The target is the bacterial 16S rRNA (guanine(966)-N(2))-methyltransferase RsmD: MRITSGEYGGRKLSEPKGNAIRPTSDKVRQAIFNMLGARMDIEGATIIDLFCGTGALSFEALSRGADHAILCDLSATSLKLAKENASHLGAMERCTFIKTDASKGFEKKPGQDPANLVFCDPPYDKGLSAKALKALHEKGWLADGCIIVAESEKNLDYTLSEFKIQTEKNYGDTKIVLLEYIL

The starting design is a 90-residue minibinder: NRIREEIREILEKLKEIFEERAENGDTMAQNTYMYIEDILESDLSEPEFIEDAFEVAKALENYMKNKGKNEEIEMLYEKLKEALERYKAQ

This is the structural model for those sequences.
Amino acid sequence: MRITSGEYGGRKLSEPKGNAIRPTSDKVRQAIFNMLGARMDIEGATIIDLFCGTGALSFEALSRGADHAILCDLSATSLKLAKENASHLGAMERCTFIKTDASKGFEKKPGQDPANLVFCDPPYDKGLSAKALKALHEKGWLADGCIIVAESEKNLDYTLSEFKIQTEKNYGDTKIVLLEYIL
Amino acid sequence: NRIREEIREILEKLKEIFEERAENGDTMAQNTYMYIEDILESDLSEPEFIEDAFEVAKALENYMKNKGKNEEIEMLYEKLKEALERYKAQ
């Protein structure tokens, strides 16, 4: 897989071996960033990637001008790969890596900027997306107007009043939903 | 069909403008340029072409909101909006 545009455009990312991680295709990633282009300016954004995998979405956003990415994953294997990719790109200083179960939340420290963009692509979505987003809301992580990109094979049923569906689109078996956080 | 060709022609002109801005370091313009290029490589007759054109209109609004108005972009945006409205009225 390759970064498609920006500072790191054309750079290859290391791919996972085997079938444990299913990375977003370059085409789906481009489509996500097309939809984001209609709704926000990525320049200067703080990003949270709740189930980061290889980090591809975060590195694409950094390449397109985002300021900082917080990459979360419960899998040490995934975080090792994401760190290797960040190191290869020279992006380590723009990244924070947290080994955590994002559905349980994590504390925002004073001085940390709230997120303008959140990627949410859990490996098995048995309510993990809703739990993780609720935790971000409760912990004060989300800036007003924050855009959430949710990937799922099934409809995401977000009944939280703070999140408004902006658009959704299917790419084969993958469904992409963009939500807006409204204070 | 005539409306779809009109939209394609508008997108071609927008592509040129955004390509130039992207070459001058405007990362937001680069994102918009890539989107327009993707649409122009697709099949003009597919429903997705029209859906994507509506999204490009929104991207132009977003661009002008964040980067300021430009007379040429604004003119093409208005033409695009008018073509899309005529399409909906069919």

The site centers on the target's helical stretch from Q30 to R39 and the loop holding M40, D41 and E43, with S5, R64 and K169 nearby. The binder faces it with its second and third helices. All structures and effects here come from computation, not from experiment. Each round modifies the incumbent, the best design so far, and is compared with it.

We begin with Y35H, in the binder's second helix, where the tyrosine rests against target N34. Predicted affinity rises sharply, and this becomes the incumbent. Histidine keeps that contact, while binder N66 leaves target D41. A smaller polar ring may suit the asparagine better, though the contacts hardly explain so large a gain.

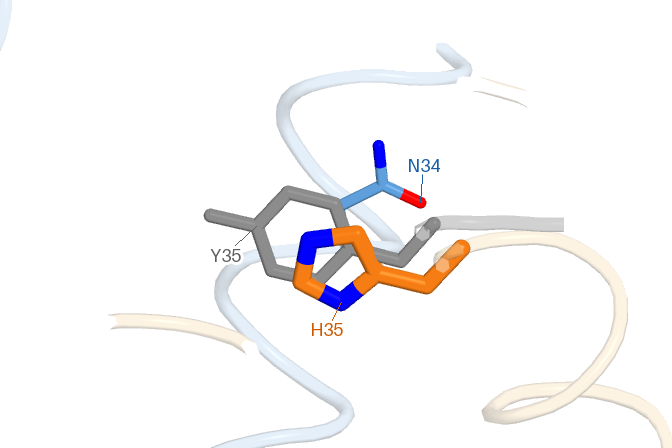
Y35H beside target N34, with the old side chain gray, the new one orange and target residues blue. These views use one predicted model apiece and draw its polar contacts as dashes; only those that persist from model to model count as bonds in the text.

Round two pairs E55D with A59Q in the third helix. E55 forms a salt bridge with target R39, and A59 lies against target A38. The pair is computed to be strongly unfavorable. No reliable pose emerges, so we cannot read new contacts or divide the blame.

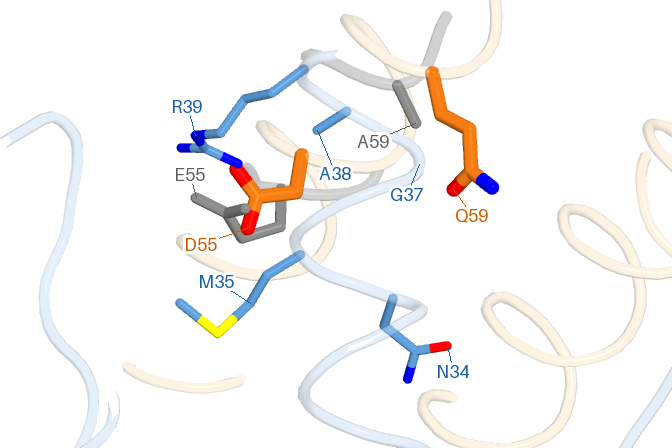
E55D and A59Q with target N34, M35, G37, A38 and R39.

Next is M34D, in the second helix, where the methionine now touches target S5. Predicted affinity rises, and we carry the substitution forward. Aspartate hydrogen-bonds to S5, while binder N31 loses its packing against target R64. A hydrogen-bond acceptor probably serves the serine better than a greasy chain does.

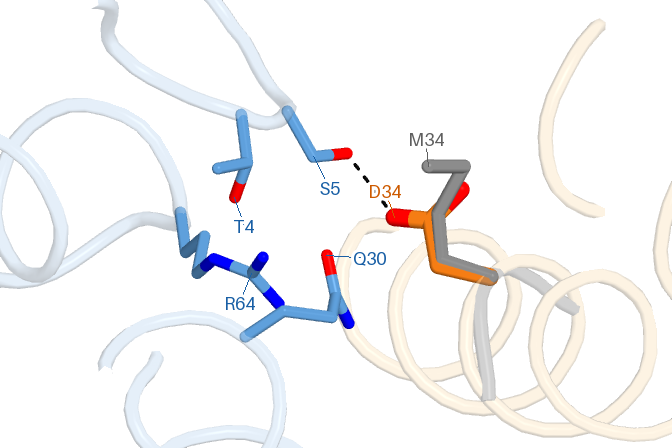
M34D with target T4, S5, Q30 and R64.

Round four combines M28W and E55L, replacing the methionine that leans on target D41 and the glutamate paired with target R39. Predicted affinity falls steeply. The model finds no dependable placement. Leucine cannot form a salt bridge and tryptophan may crowd the loop, but neither change is isolated.

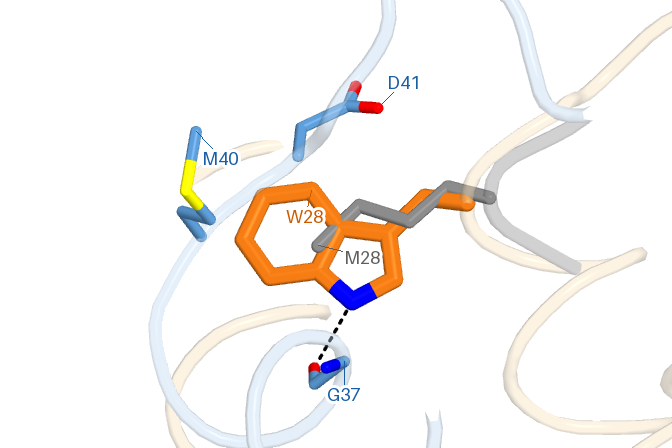
M28W near target G37, M40 and D41.

E51Y alters a third-helix residue with no consistent target contact. The substitution is computed to be very unfavorable. Tyrosine does reach target K169, so an added contact is no guarantee of improvement. Perhaps an acid is preferable near that lysine, or the ring intrudes.

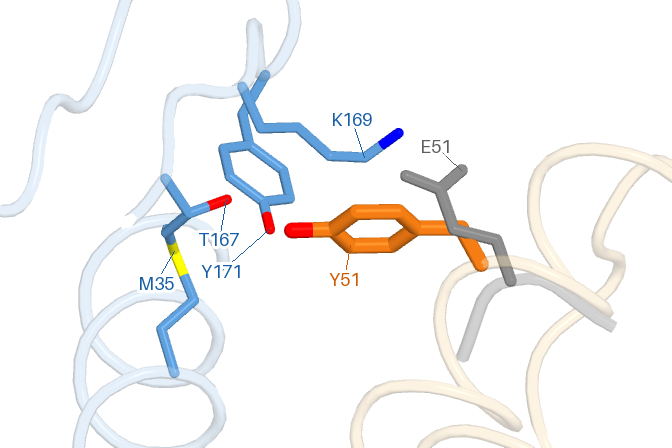
E51Y with target M35, T167, K169 and Y171.

In round six, T27R replaces a second-helix threonine that hydrogen-bonds to target E43. Predicted affinity is essentially unchanged, and the incumbent stays. Arginine makes a salt bridge with E43 and touches target G65, apparently trading one polar interaction for another of similar worth.

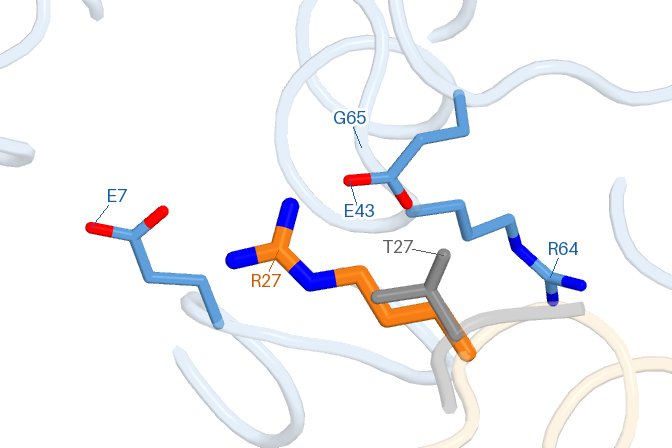
T27R with target E7, E43, R64 and G65.

Now E55D comes alone, shortening the binder's partner for target R39 by one methylene. Predicted affinity drops a long way. The aspartate pairs with target K169 instead, binder A59 loses target A38, and binder K67 gains a salt bridge with target D41. Charge alone seems insufficient here: reaching R39 probably takes glutamate's length.

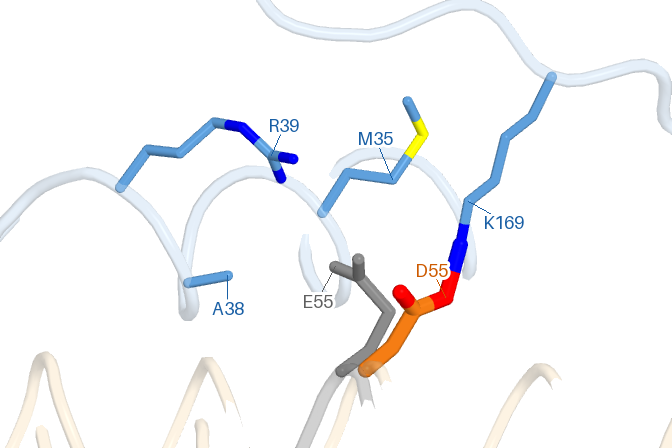
E55D with target M35, A38, R39 and K169.

Round eight brings N62H. This third-helix asparagine hydrogen-bonds to the backbone of target G37 and M40 and nestles against A38, R39 and M40. The change is computed to be unfavorable. Histidine still touches A38 and M40 but makes no backbone hydrogen bonds, suggesting that the small amide has a geometry the ring cannot copy.

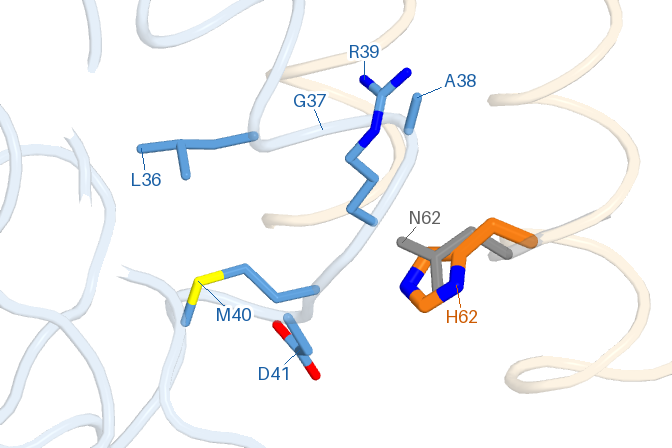
N62H with target residues L36 through D41.

Then come M28N and K58V together. M28 lies on target D41, while K58 lies on target A38, near the like charge of R39. Predicted affinity falls heavily. N28 only grazes target D41 and E43, V58 keeps A38, and binder N66 regains D41. Removing the charge repulsion evidently does not rescue the pair; lost packing at 28 or valine's poor helix propensity could be responsible.

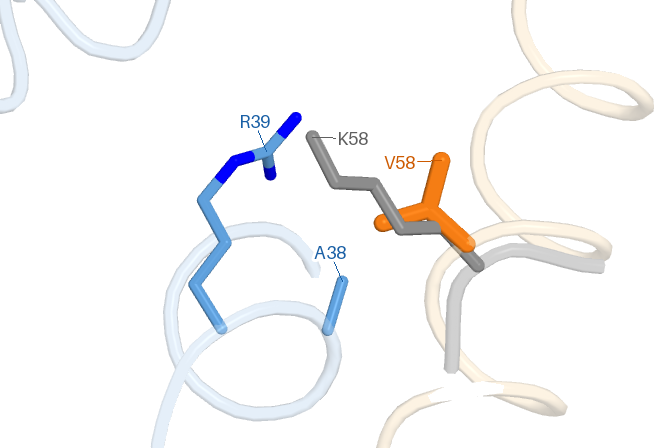
K58V beside target A38 and R39.

Round ten is A59I, enlarging the alanine that sits against target A38. It is computed to be highly unfavorable. No trustworthy pose results. The helices probably approach too closely here for a branched side chain, and the earlier glutamine could have met the same obstacle.

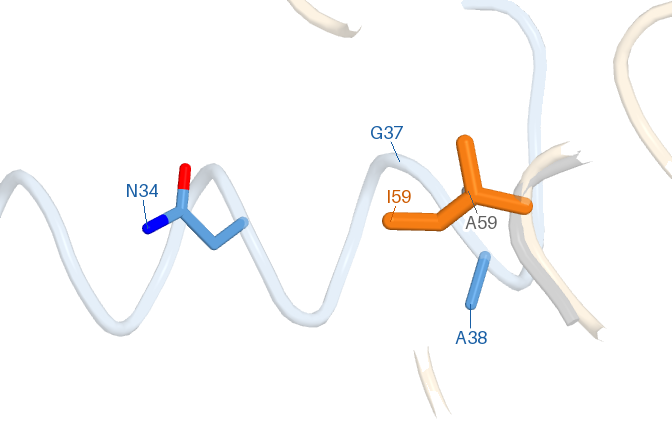
A59I with target N34, G37 and A38.

With D34Y we revisit the binder aspartate that hydrogen-bonds to target S5. Predicted affinity falls. Tyrosine merely packs against the serine; binder N31 recovers target R64, and binder K58 loses target A38. As with methionine, bulk appears a poor replacement for that hydrogen bond.

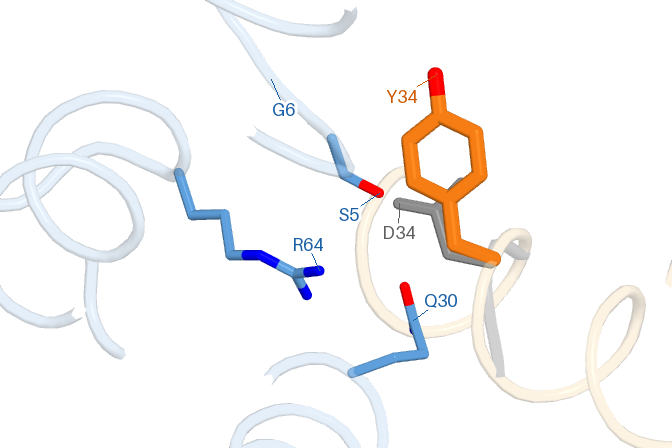
D34Y with target S5, G6, Q30 and R64.

Round twelve joins T27K and N31T in the second helix. T27 hydrogen-bonds to target E43, and N31 just brushes target I42 and R64. The pair is computed to be favorable and gives us a new incumbent. Both new residues touch the target only lightly, K27 around E43, R64 and G65, and T31 around F33, G37 and R64. Meanwhile, binder K67 gains a salt bridge with E43. The benefit may therefore be indirect, and neither substitution can claim it alone.

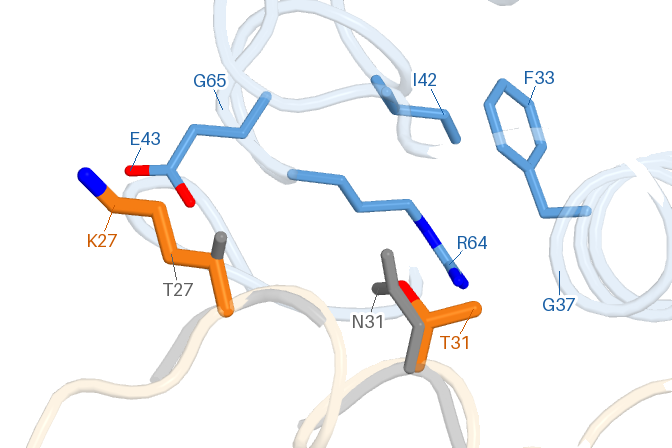
T27K and N31T with target F33, G37, I42, E43, R64 and G65.

P47K changes a third-helix proline that has no regular contact with the target. Predicted affinity holds about level, so we keep the proline. Lysine finds no lasting partner either, as we might expect outside the interface.

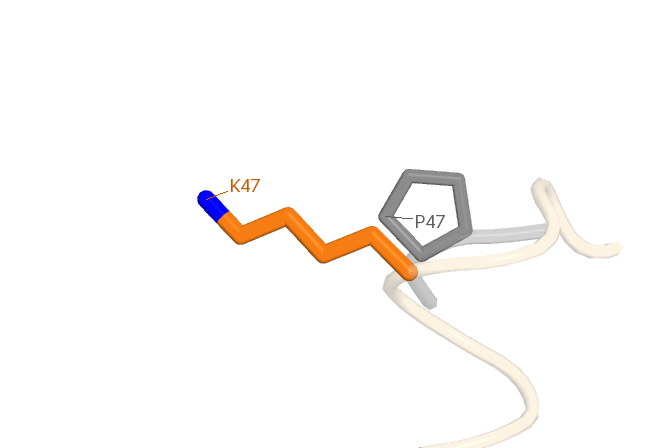
P47K, with no target residue near enough to draw.

Round fourteen combines E55M and N62W, replacing the glutamate bridged to target R39 and the asparagine bonded to the target's backbone. Predicted affinity plunges. There is no convincing pose to inspect. Both positions have suffered from single substitutions, so losing either polar interaction could contribute.

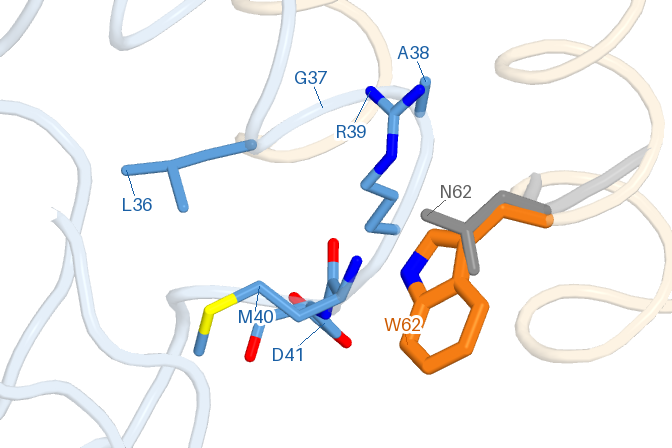
N62W laid onto the earlier design's pose, with target residues L36 through D41.

In V56F, the third-helix valine being replaced makes no persistent target contact. The computed effect is strongly unfavorable. Phenylalanine makes none either, yet binder K58 loses target A38 and binder N62 loses its packing on target M40. The large ring may disturb the binder's own packing and shift the helix.

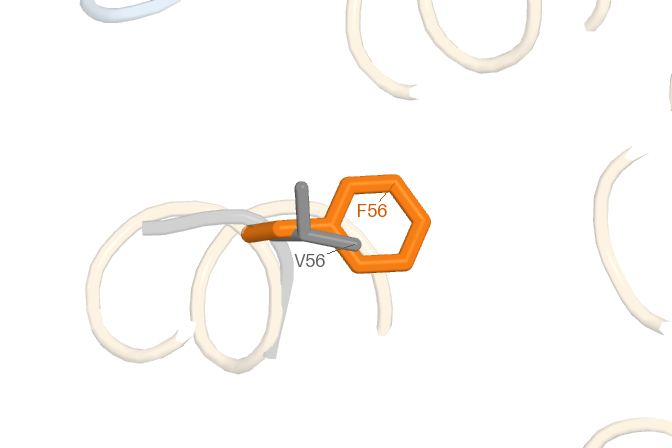
V56F, with no target residue within drawing range.

Round sixteen is M28L, at the second-helix methionine resting on target D41. The change is computed to be roughly neutral, and the incumbent stands. Leucine preserves the contact, and binder N66 also touches D41. A similarly sized nonpolar chain seems to do the same job.

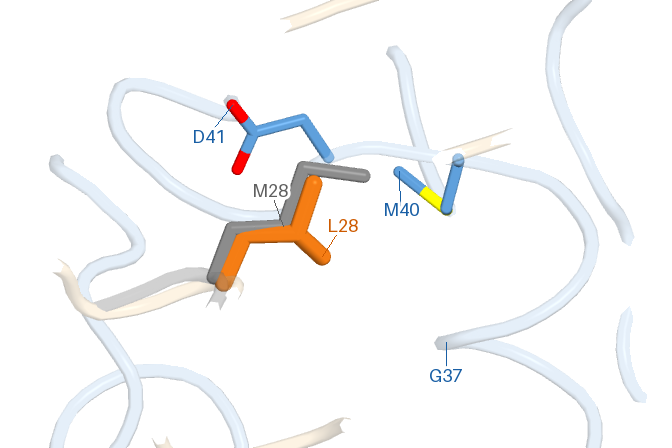
M28L near target G37, M40 and D41.

The best design overall is thus the one from round twelve, carrying T27K, N31T, M34D and Y35H: NRIREEIREILEKLKEIFEERAENGDKMAQTTYDHIEDILESDLSEPEFIEDAFEVAKALENYMKNKGKNEEIEMLYEKLKEALERYKAQ

Its predicted affinity is far above that of the start, and its interface is modelled with confidence.

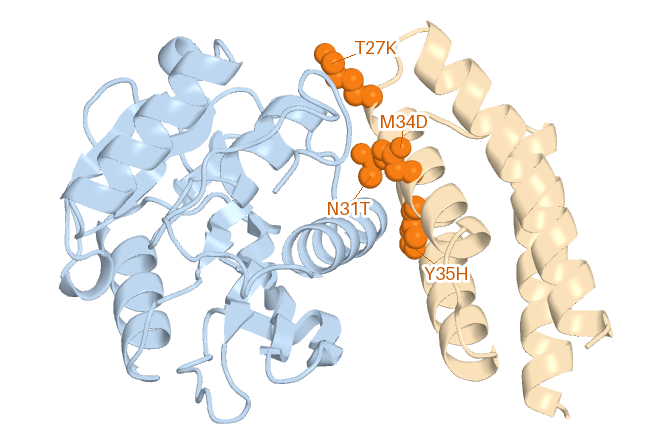
The final complex, target pale blue and binder pale orange, with side chains that differ from the start as orange spheres.

So what does this target want? On the binder's third helix, the predictions favor a glutamate at 55 long enough to reach target R39, a small alanine at 59 against target A38, and an asparagine at 62 to hydrogen-bond with the backbone of target G37 and M40. Around these, binder K58 packs against target A38 and R39, while binder D52 and K67 pair with target K169 and E43, although none of them was varied alone.

On the second helix, they favor aspartate at 34 for target S5, histidine over tyrosine at 35 against target N34, and methionine or leucine at 28 against target D41. Binder D38, never varied, also hydrogen-bonds to target N34. Lysine at 27 and threonine at 31 are supported only as a pair.

The predictions argue against shortening or neutralizing 55, enlarging 59 or 62, and placing large aromatic rings at 34, 51 or 56. This surface appears to reward compact, well-placed polar groups more than added bulk.